# Shaping a nanobody against a Flavobacterium protein

An arginine near the target's C-terminus offers a binder both a long, charged side chain and a stretch of strand backbone for hydrogen bonding. The target is 3-methyl-2-oxobutanoate hydroxymethyltransferase from Flavobacterium, possibly a single domain of it, and the binder is a nanobody. All structures and outcomes here are computational predictions, not measurements.

Target sequence: MKKLFFVFFLVTNVIRAQEIEPKNVIENFFNGFHKKDTLALRATTHKDIVMQSVAKTKEGNKVTTESFSNFLKSIKSLPENLVFEERILDYKVQSDGLLAHVWTPYEFYVNGNLSHKGTNSFTLVKEKEQWVIIHIIDTRMR

Starting nanobody: EVQLVESGGGLVQAGGSLRLSCVASGITISNNLMAWYRQPPGNERDWVATIYRGGTEYADSVKGRFTVSRDNAKNTLYLQMNSLEPEDTATYYCWDYGYTIWGQGTLVTVSS

The predicted pose of the binder on its target:
Amino acid sequence: MKKLFFVFFLVTNVIRAQEIEPKNVIENFFNGFHKKDTLALRATTHKDIVMQSVAKTKEGNKVTTESFSNFLKSIKSLPENLVFEERILDYKVQSDGLLAHVWTPYEFYVNGNLSHKGTNSFTLVKEKEQWVIIHIIDTRMR
Amino acid sequence: EVQLVESGGGLVQAGGSLRLSCVASGITISNNLMAWYRQPPGNERDWVATIYRGGTEYADSVKGRFTVSRDNAKNTLYLQMNSLEPEDTATYYCWDYGYTIWGQGTLVTVSS
Repeated sequence: MKKLFFVFFLVTNVIRAQEIEPKNVIENFFNGFHKKDTLALRATTHKDIVMQSVAKTKEGNKVTTESFSNFLKSIKSLPENLVFEERILDYKVQSDGLLAHVWTPYEFYVNGNLSHKGTNSFTLVKEKEQWVIIHIIDTRMR
Repeated sequence: EVQLVESGGGLVQAGGSLRLSCVASGITISNNLMAWYRQPPGNERDWVATIYRGGTEYADSVKGRFTVSRDNAKNTLYLQMNSLEPEDTATYYCWDYGYTIWGQGTLVTVSS
């Protein structure tokens, strides 16, 4: 009677779902924005996301808050021939594994014409092993 | 106070014309990315026209009939609406992208 002991080393090549890094989440956000893809935009963001901007006014620097749902409604109605391009000049990333920050100087173009410049500040949190954007504040300089 | 204030709405017969104004205060609008939106009764807010440095763009439904422009000296955005149709009945809103602000809206009613 032949007994073959096969010691199978079970190579647990668990294909780890590749964790999308904070920078890649921001890249996906802008890709969704440029395509006017509201589902893609929603997929990168926390349900309680806060969106703000800072701009100079005659009365000083003014902070405004826009609900993310209103932002999405504004994007959804735009035609494909109105091309927005947020051109990201740099990515500066900090992370401790639960919280991340991404700092992006940018130029904003409409149909190839410079509209304004500024900087985005993104705060991300890790939720269920996925980075999601929970706060955006930007400057808008003309 | 930073504000956009629309005016010039009203009742007009089909085929008629109106000019809407959006006067800005607290900000300067020259070269700003700005738009007109409209909200028909019982419907979502729809994009109408955009003005930016270097050009303008229009929704297909208004192209050739509506013209967006601005007067930098008066700090005012305009929407000239010609050949109005009953389907143009809506509240029209002015919007400035850079400051993320909306006006209060002005009602346009086009009777058949």

Numbering is sequential along each chain, without an antibody scheme. Every substitution is in the binder and is made on the current lead, the best design so far.

## Round 1: p.Leu33Gly, p.Gly54Asn, p.Tyr97Trp

With these substitutions, the binder is expected to bind far less tightly. No reliable pose emerges. In the lead, Leu33 of CDR1 rests on target Phe84 and Val110, Gly54 of CDR2 grazes target Asn113, and Tyr97 of CDR3 lies against target Phe108, His116 and Arg140. Losing a hydrophobic side chain or crowding either other site could be responsible.

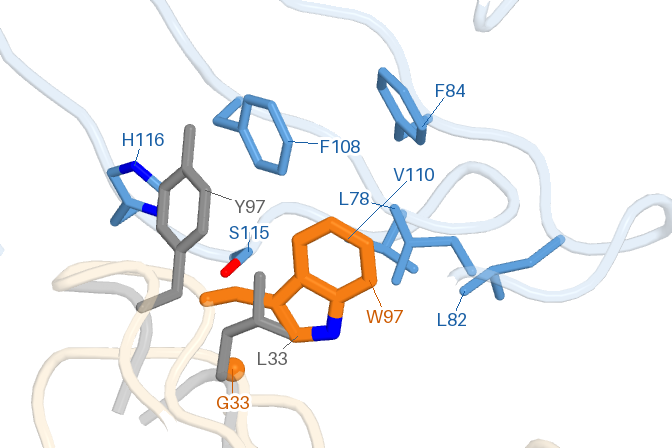
p.Tyr97Trp and p.Leu33Gly near target Phe84, Phe108, Val110 and His116, with old side chains gray, new ones orange and target residues blue. The close-ups each come from a single predicted structure, whose polar contacts are dashed; the description keeps to bonds found in a majority of the models.

## Round 2: p.Tyr52Arg, p.Tyr97Gln, p.Gly98Glu

This variant underperforms the current lead in prediction, and its pose is uncertain. Tyr52 of CDR2 normally covers target Leu82 and Val110 and hydrogen-bonds to Asn111. Replacing both tyrosines with flexible polar side chains may sacrifice packing, even though Glu98 brings a negative charge near target Arg140 and Arg142.

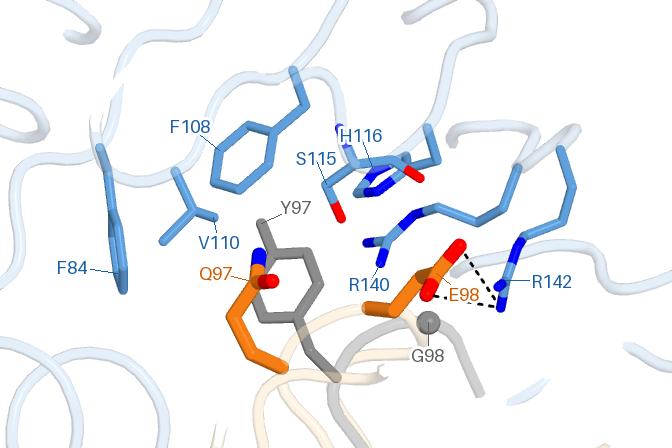
p.Tyr97Gln and p.Gly98Glu near target Phe108, His116, Arg140 and Arg142.

## Round 3: p.Tyr97Thr

Predicted binding suffers with p.Tyr97Thr. Threonine keeps the backbone hydrogen bond to target Arg140 but loses the ring's packing against Phe108, His116 and Arg140, suggesting that it is too short. Binder Val2, Gly26 and Ile27 also release target Thr57 and Lys58, and new contacts elsewhere do not compensate.

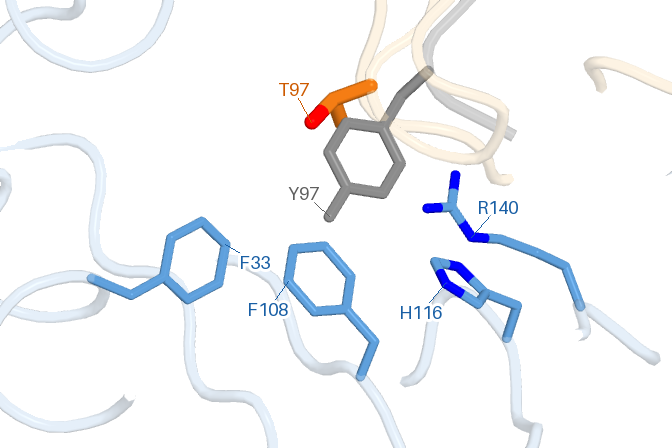
p.Tyr97Thr beside target Phe108, His116 and Arg140.

## Round 4: p.Leu33Tyr, p.Arg53Leu

Here predicted affinity falls far below the current lead's, with no dependable pose. Tyrosine may be too bulky for Leu33's place beside target Val110. Leucine, meanwhile, cannot supply the side-chain hydrogen bond from binder Arg53, in CDR2, to the backbone of target Leu114.

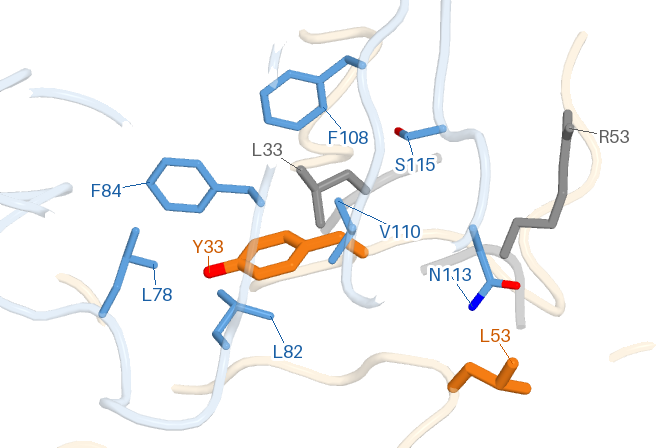
p.Leu33Tyr and p.Arg53Leu near target Phe84, Val110 and Asn113.

## Round 5: p.Asn32His, p.Tyr52Met, p.Tyr99Val

With this trio, the binder is expected to bind much more weakly. In the lead, Asn32 hydrogen-bonds to target Arg142, Tyr52 to target Asn111, and Tyr99 to the backbone of target Lys56. All those bonds are put at risk, but without a trustworthy pose we cannot apportion the loss.

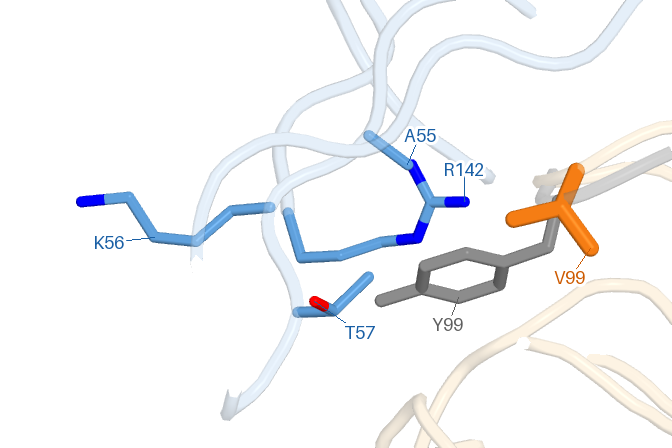
p.Tyr99Val beside target Ala55, Lys56 and Thr57.

## Round 6: p.Ile27Val, p.Gly54Tyr

The modelled variant falls far short of the current lead and finds no convincing pose. Valine shortens a CDR1 side chain that leans on target Thr57, while tyrosine adds a large ring where Gly54 only brushed target Asn113. Either could disturb the fit.

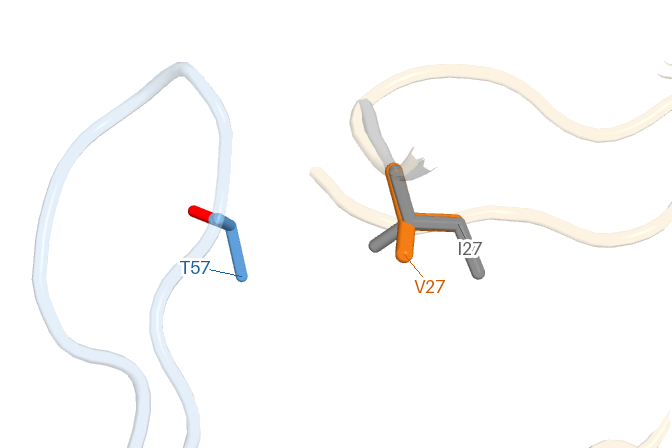
p.Ile27Val beside target Thr57, with the variant laid onto the earlier pose.

## Round 7: p.Tyr99Ile

Predicted binding improves with p.Tyr99Ile, which is carried forward. Isoleucine retains packing on target Ala55 and a backbone hydrogen bond to Thr64, but gives up Thr57 and the bond to Lys56. Binder Thr100 trades packing on target Glu66 for a hydrogen bond to Thr64. These contacts do not clearly explain the gain.

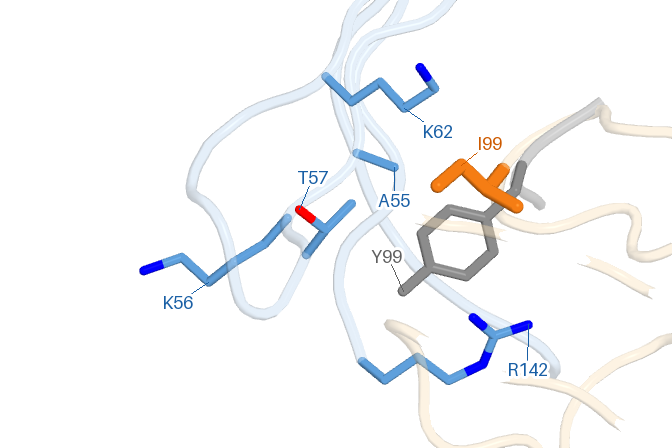
p.Tyr99Ile beside target Ala55, Lys56 and Thr57.

## Round 8: p.Tyr52Phe, p.Gly98Tyr, p.Ile99Tyr

Computed affinity rises above the current lead's, and all three substitutions are kept. Where Gly98 scarcely reached the target, Tyr98 packs against Ala55, His116, Arg140, Met141 and Arg142 and hydrogen-bonds to the backbone of Arg140 and Met141.

Phe52 loses the hydrogen bond to target Asn111 but adds packing on Leu82, while Tyr99 recovers target Thr57 and Lys56. Filling the space at 98 is a plausible source of the gain, though this round does not isolate it.

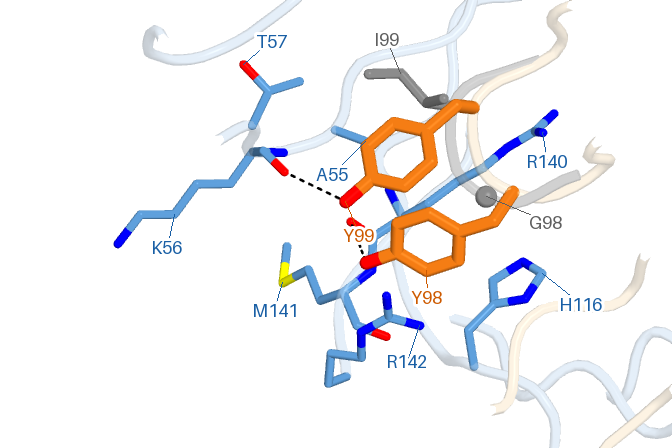
p.Gly98Tyr and p.Ile99Tyr among target Ala55, Thr57, His116, Arg140 and Met141.

## Round 9: p.Gly26Glu, p.Leu33Gly

With this pair, the binder is expected to bind far less tightly. The pose shifts: Glu26 merely skims target Gln18, whereas Gly26 made a backbone hydrogen bond with target Lys58. Gly33 holds no steady contact, and binder Thr50 and Phe52 lose target Leu82 and Val110, respectively. Both ends of CDR1 may have lost their footing.

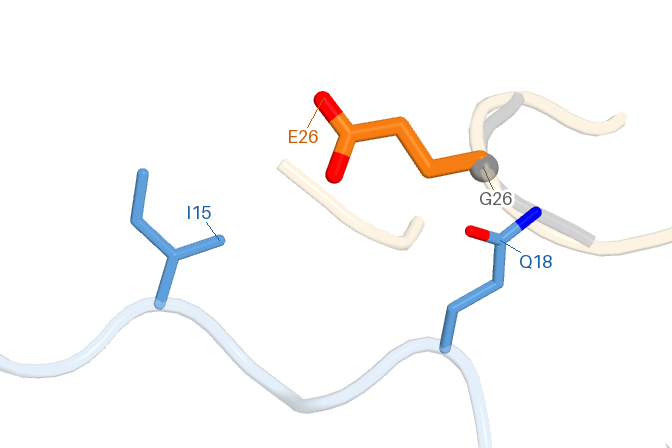
p.Gly26Glu near target Ile15 and Gln18, with the old binder laid onto the new pose.

## Round 10: p.Phe52Tyr, p.Glu57Leu

This variant is predicted to outperform the current lead and takes its place. Tyr52 restores the hydrogen bond to target Asn111. Binder Leu57, in CDR2, exchanges glutamate's hydrogen bonds to target Asn81 and Asn111 for packing on Asn81 and Leu82, and binder Leu33 now reaches Leu82 too. Nonpolar cover probably suits this target leucine, though the substitutions share the credit.

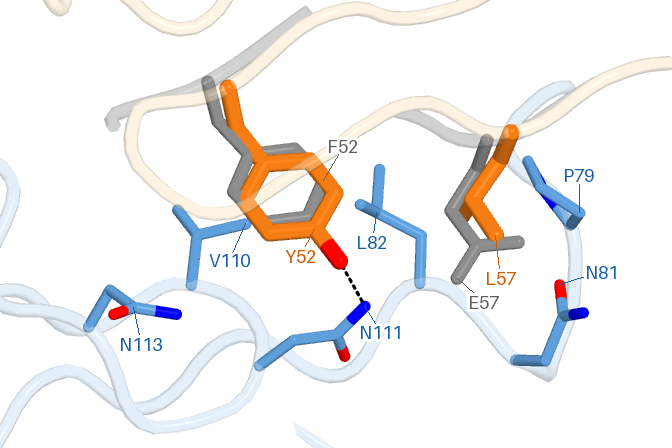
p.Phe52Tyr and p.Glu57Leu around target Asn81, Leu82, Val110 and Asn111.

## Round 11: p.Leu33Met, p.Tyr52His, p.Tyr99Arg

Predicted binding suffers severely, and no pose is credible. Methionine and histidine alter the side chains covering target Leu82 and Val110. Arginine replaces a ring lying on target Ala55 and Thr57, adding positive charge to an already basic region. Any of these could contribute.

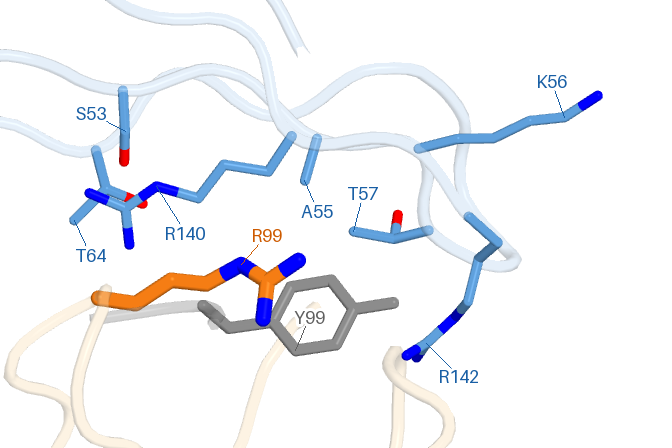
p.Tyr99Arg near target Ala55, Lys56, Thr57 and Arg142, with the variant laid onto the earlier pose.

## Round 12: p.Leu33Gln

Computed affinity diminishes with p.Leu33Gln. Glutamine still touches target Val110, but both it and binder Tyr52 lose Leu82, and framework contacts around target Ser77 rearrange. A polar amide seems a poor substitute for leucine on this hydrophobic patch.

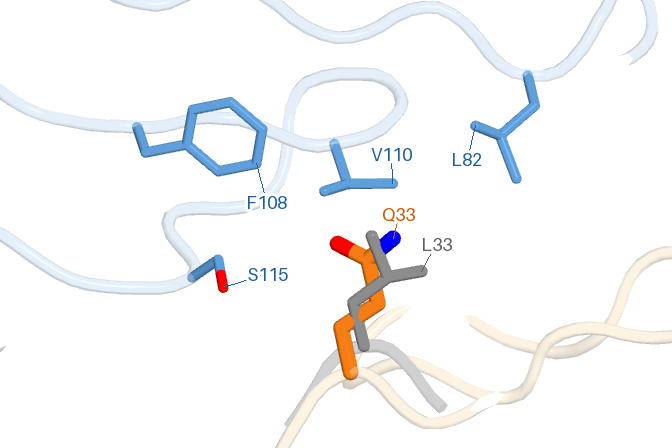
p.Leu33Gln beside target Leu82 and Val110.

## Round 13: p.Arg53Met, p.Gly54Arg

With these substitutions, the binder is expected to bind less tightly. Met53 loses the hydrogen bond to the backbone of target Leu114. Arg54 packs on target Asn113 without restoring that bond, and binder Tyr52 slips off target Leu82. Moving the arginine along by one position apparently fails to preserve its role.

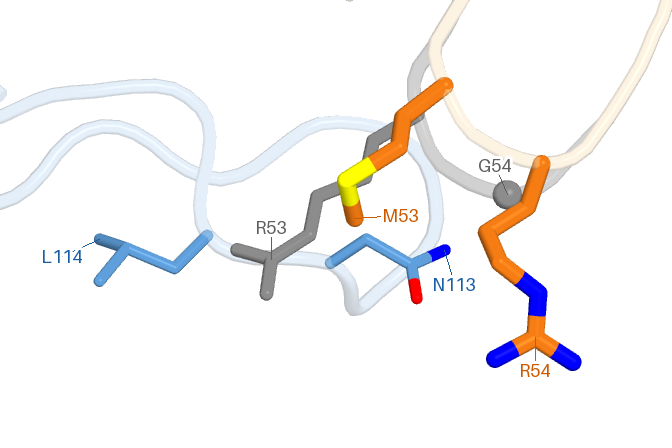
p.Arg53Met and p.Gly54Arg beside target Asn113 and Leu114.

## Round 14: p.Arg53Phe, p.Tyr98Leu

The modelled variant trails the current lead. Phe53 packs on target Asn113 in place of bonding to Leu114. Leu98 still contacts target His116, Arg140 and Arg142, but loses Ala55 and the hydrogen bonds to Arg140 and Met141. At both sites, packing alone may be insufficient.

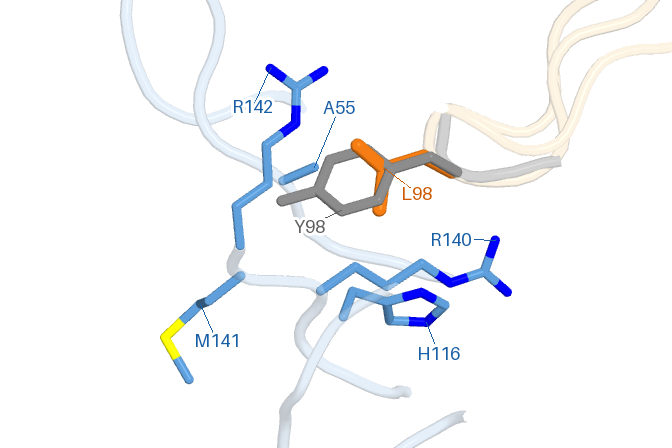
p.Tyr98Leu among target Ala55, His116, Arg140, Met141 and Arg142.

## Round 15: p.Tyr52His, p.Arg53Tyr, p.Tyr97Phe

Predicted binding weakens with this combination. Phe97 preserves the tyrosine's contacts with target Phe108, His116 and Arg140, so suspicion falls on CDR2. There, His52 loses target Leu82 and the hydrogen bond to Asn111, while Tyr53 swaps the bond to target Leu114 for packing on Asn113.

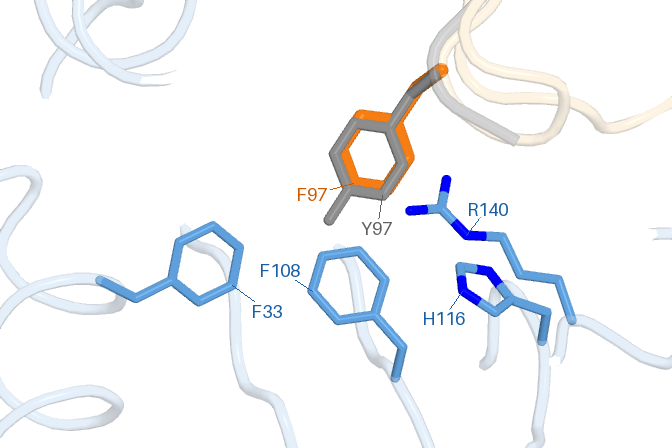
p.Tyr97Phe beside target Phe108, His116 and Arg140.

## Round 16: p.Gly54Tyr

Computed affinity drops with p.Gly54Tyr, now tested alone. The ring gains packing on target Asn113, but binder Arg53 loses its bond to target Leu114, and framework Tyr37 its packing on target Ser77. Glycine may permit a loop shape that a bulky residue disturbs.

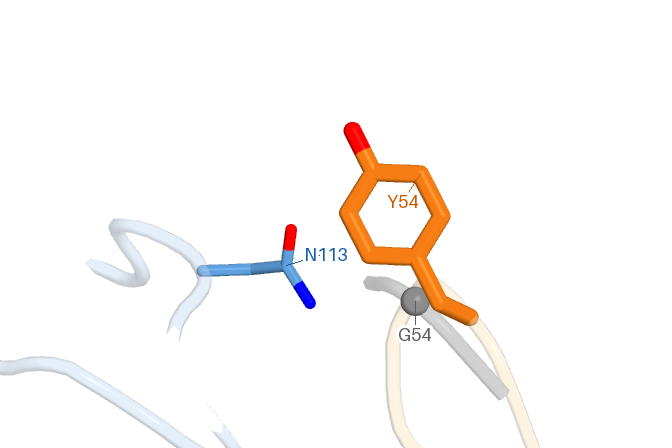
p.Gly54Tyr beside target Asn113.

## Round 17: p.Tyr98Lys

With p.Tyr98Lys, the binder is expected to bind far less tightly. Lysine retains target His116 and its own backbone bond to Arg140, but loses Ala55, Arg142 and the bonds to the backbone of Arg140 and Met141. Binder Asn32 also releases target Arg142. Losing the ring and placing a positive charge between arginines probably both hurt.

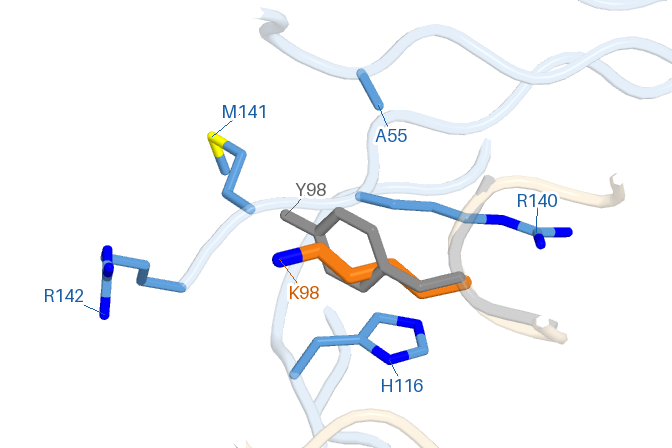
p.Tyr98Lys among target Ala55, His116, Arg140, Met141 and Arg142.

## The final design

The best design comes from round 10, and its net changes are p.Glu57Leu and p.Gly98Tyr. It is predicted to bind far better than the start, with a confidently modelled interface.

Final sequence: EVQLVESGGGLVQAGGSLRLSCVASGITISNNLMAWYRQPPGNERDWVATIYRGGTLYADSVKGRFTVSRDNAKNTLYLQMNSLEPEDTATYYCWDYYYTIWGQGTLVTVSS

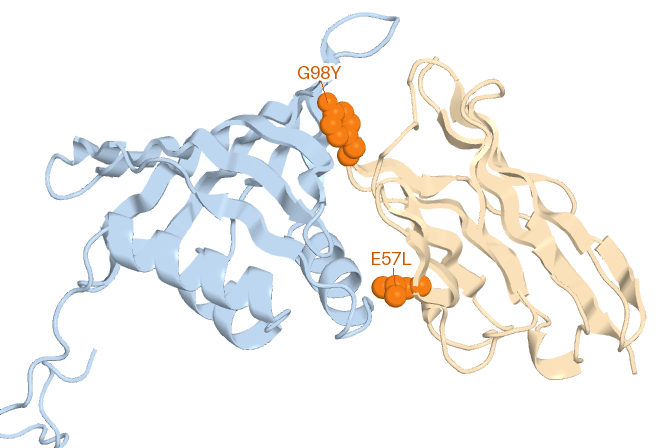
The final complex, with the target pale blue, the binder pale orange and side chains that differ from the start as orange spheres.

## What this target wants

The predictions favor aromatic residues at binder positions 97 and 98: a ring at 97 against target Phe108 and His116, and tyrosine at 98 to pack and hydrogen-bond along target Arg140 to Arg142. Position 99 is less settled, since isoleucine beats tyrosine when 98 is glycine.

Around target Leu82 and Val110, they favor hydrophobic cover from binder Leu33, Tyr52 and Leu57, with Tyr52 also bonding to target Asn111. Binder Arg53 supplies a hydrogen bond to the backbone of target Leu114, best supported by glycine at 54. Binder Gly26 and Ile27 hold the target's Thr57 and Lys58 loop, though neither is tested alone.

The predictions argue against a polar side chain at 33, bulk at 54, a small residue at 97 and positive charge at 98. Every variant that replaces Arg53 also fares worse, although always alongside other substitutions.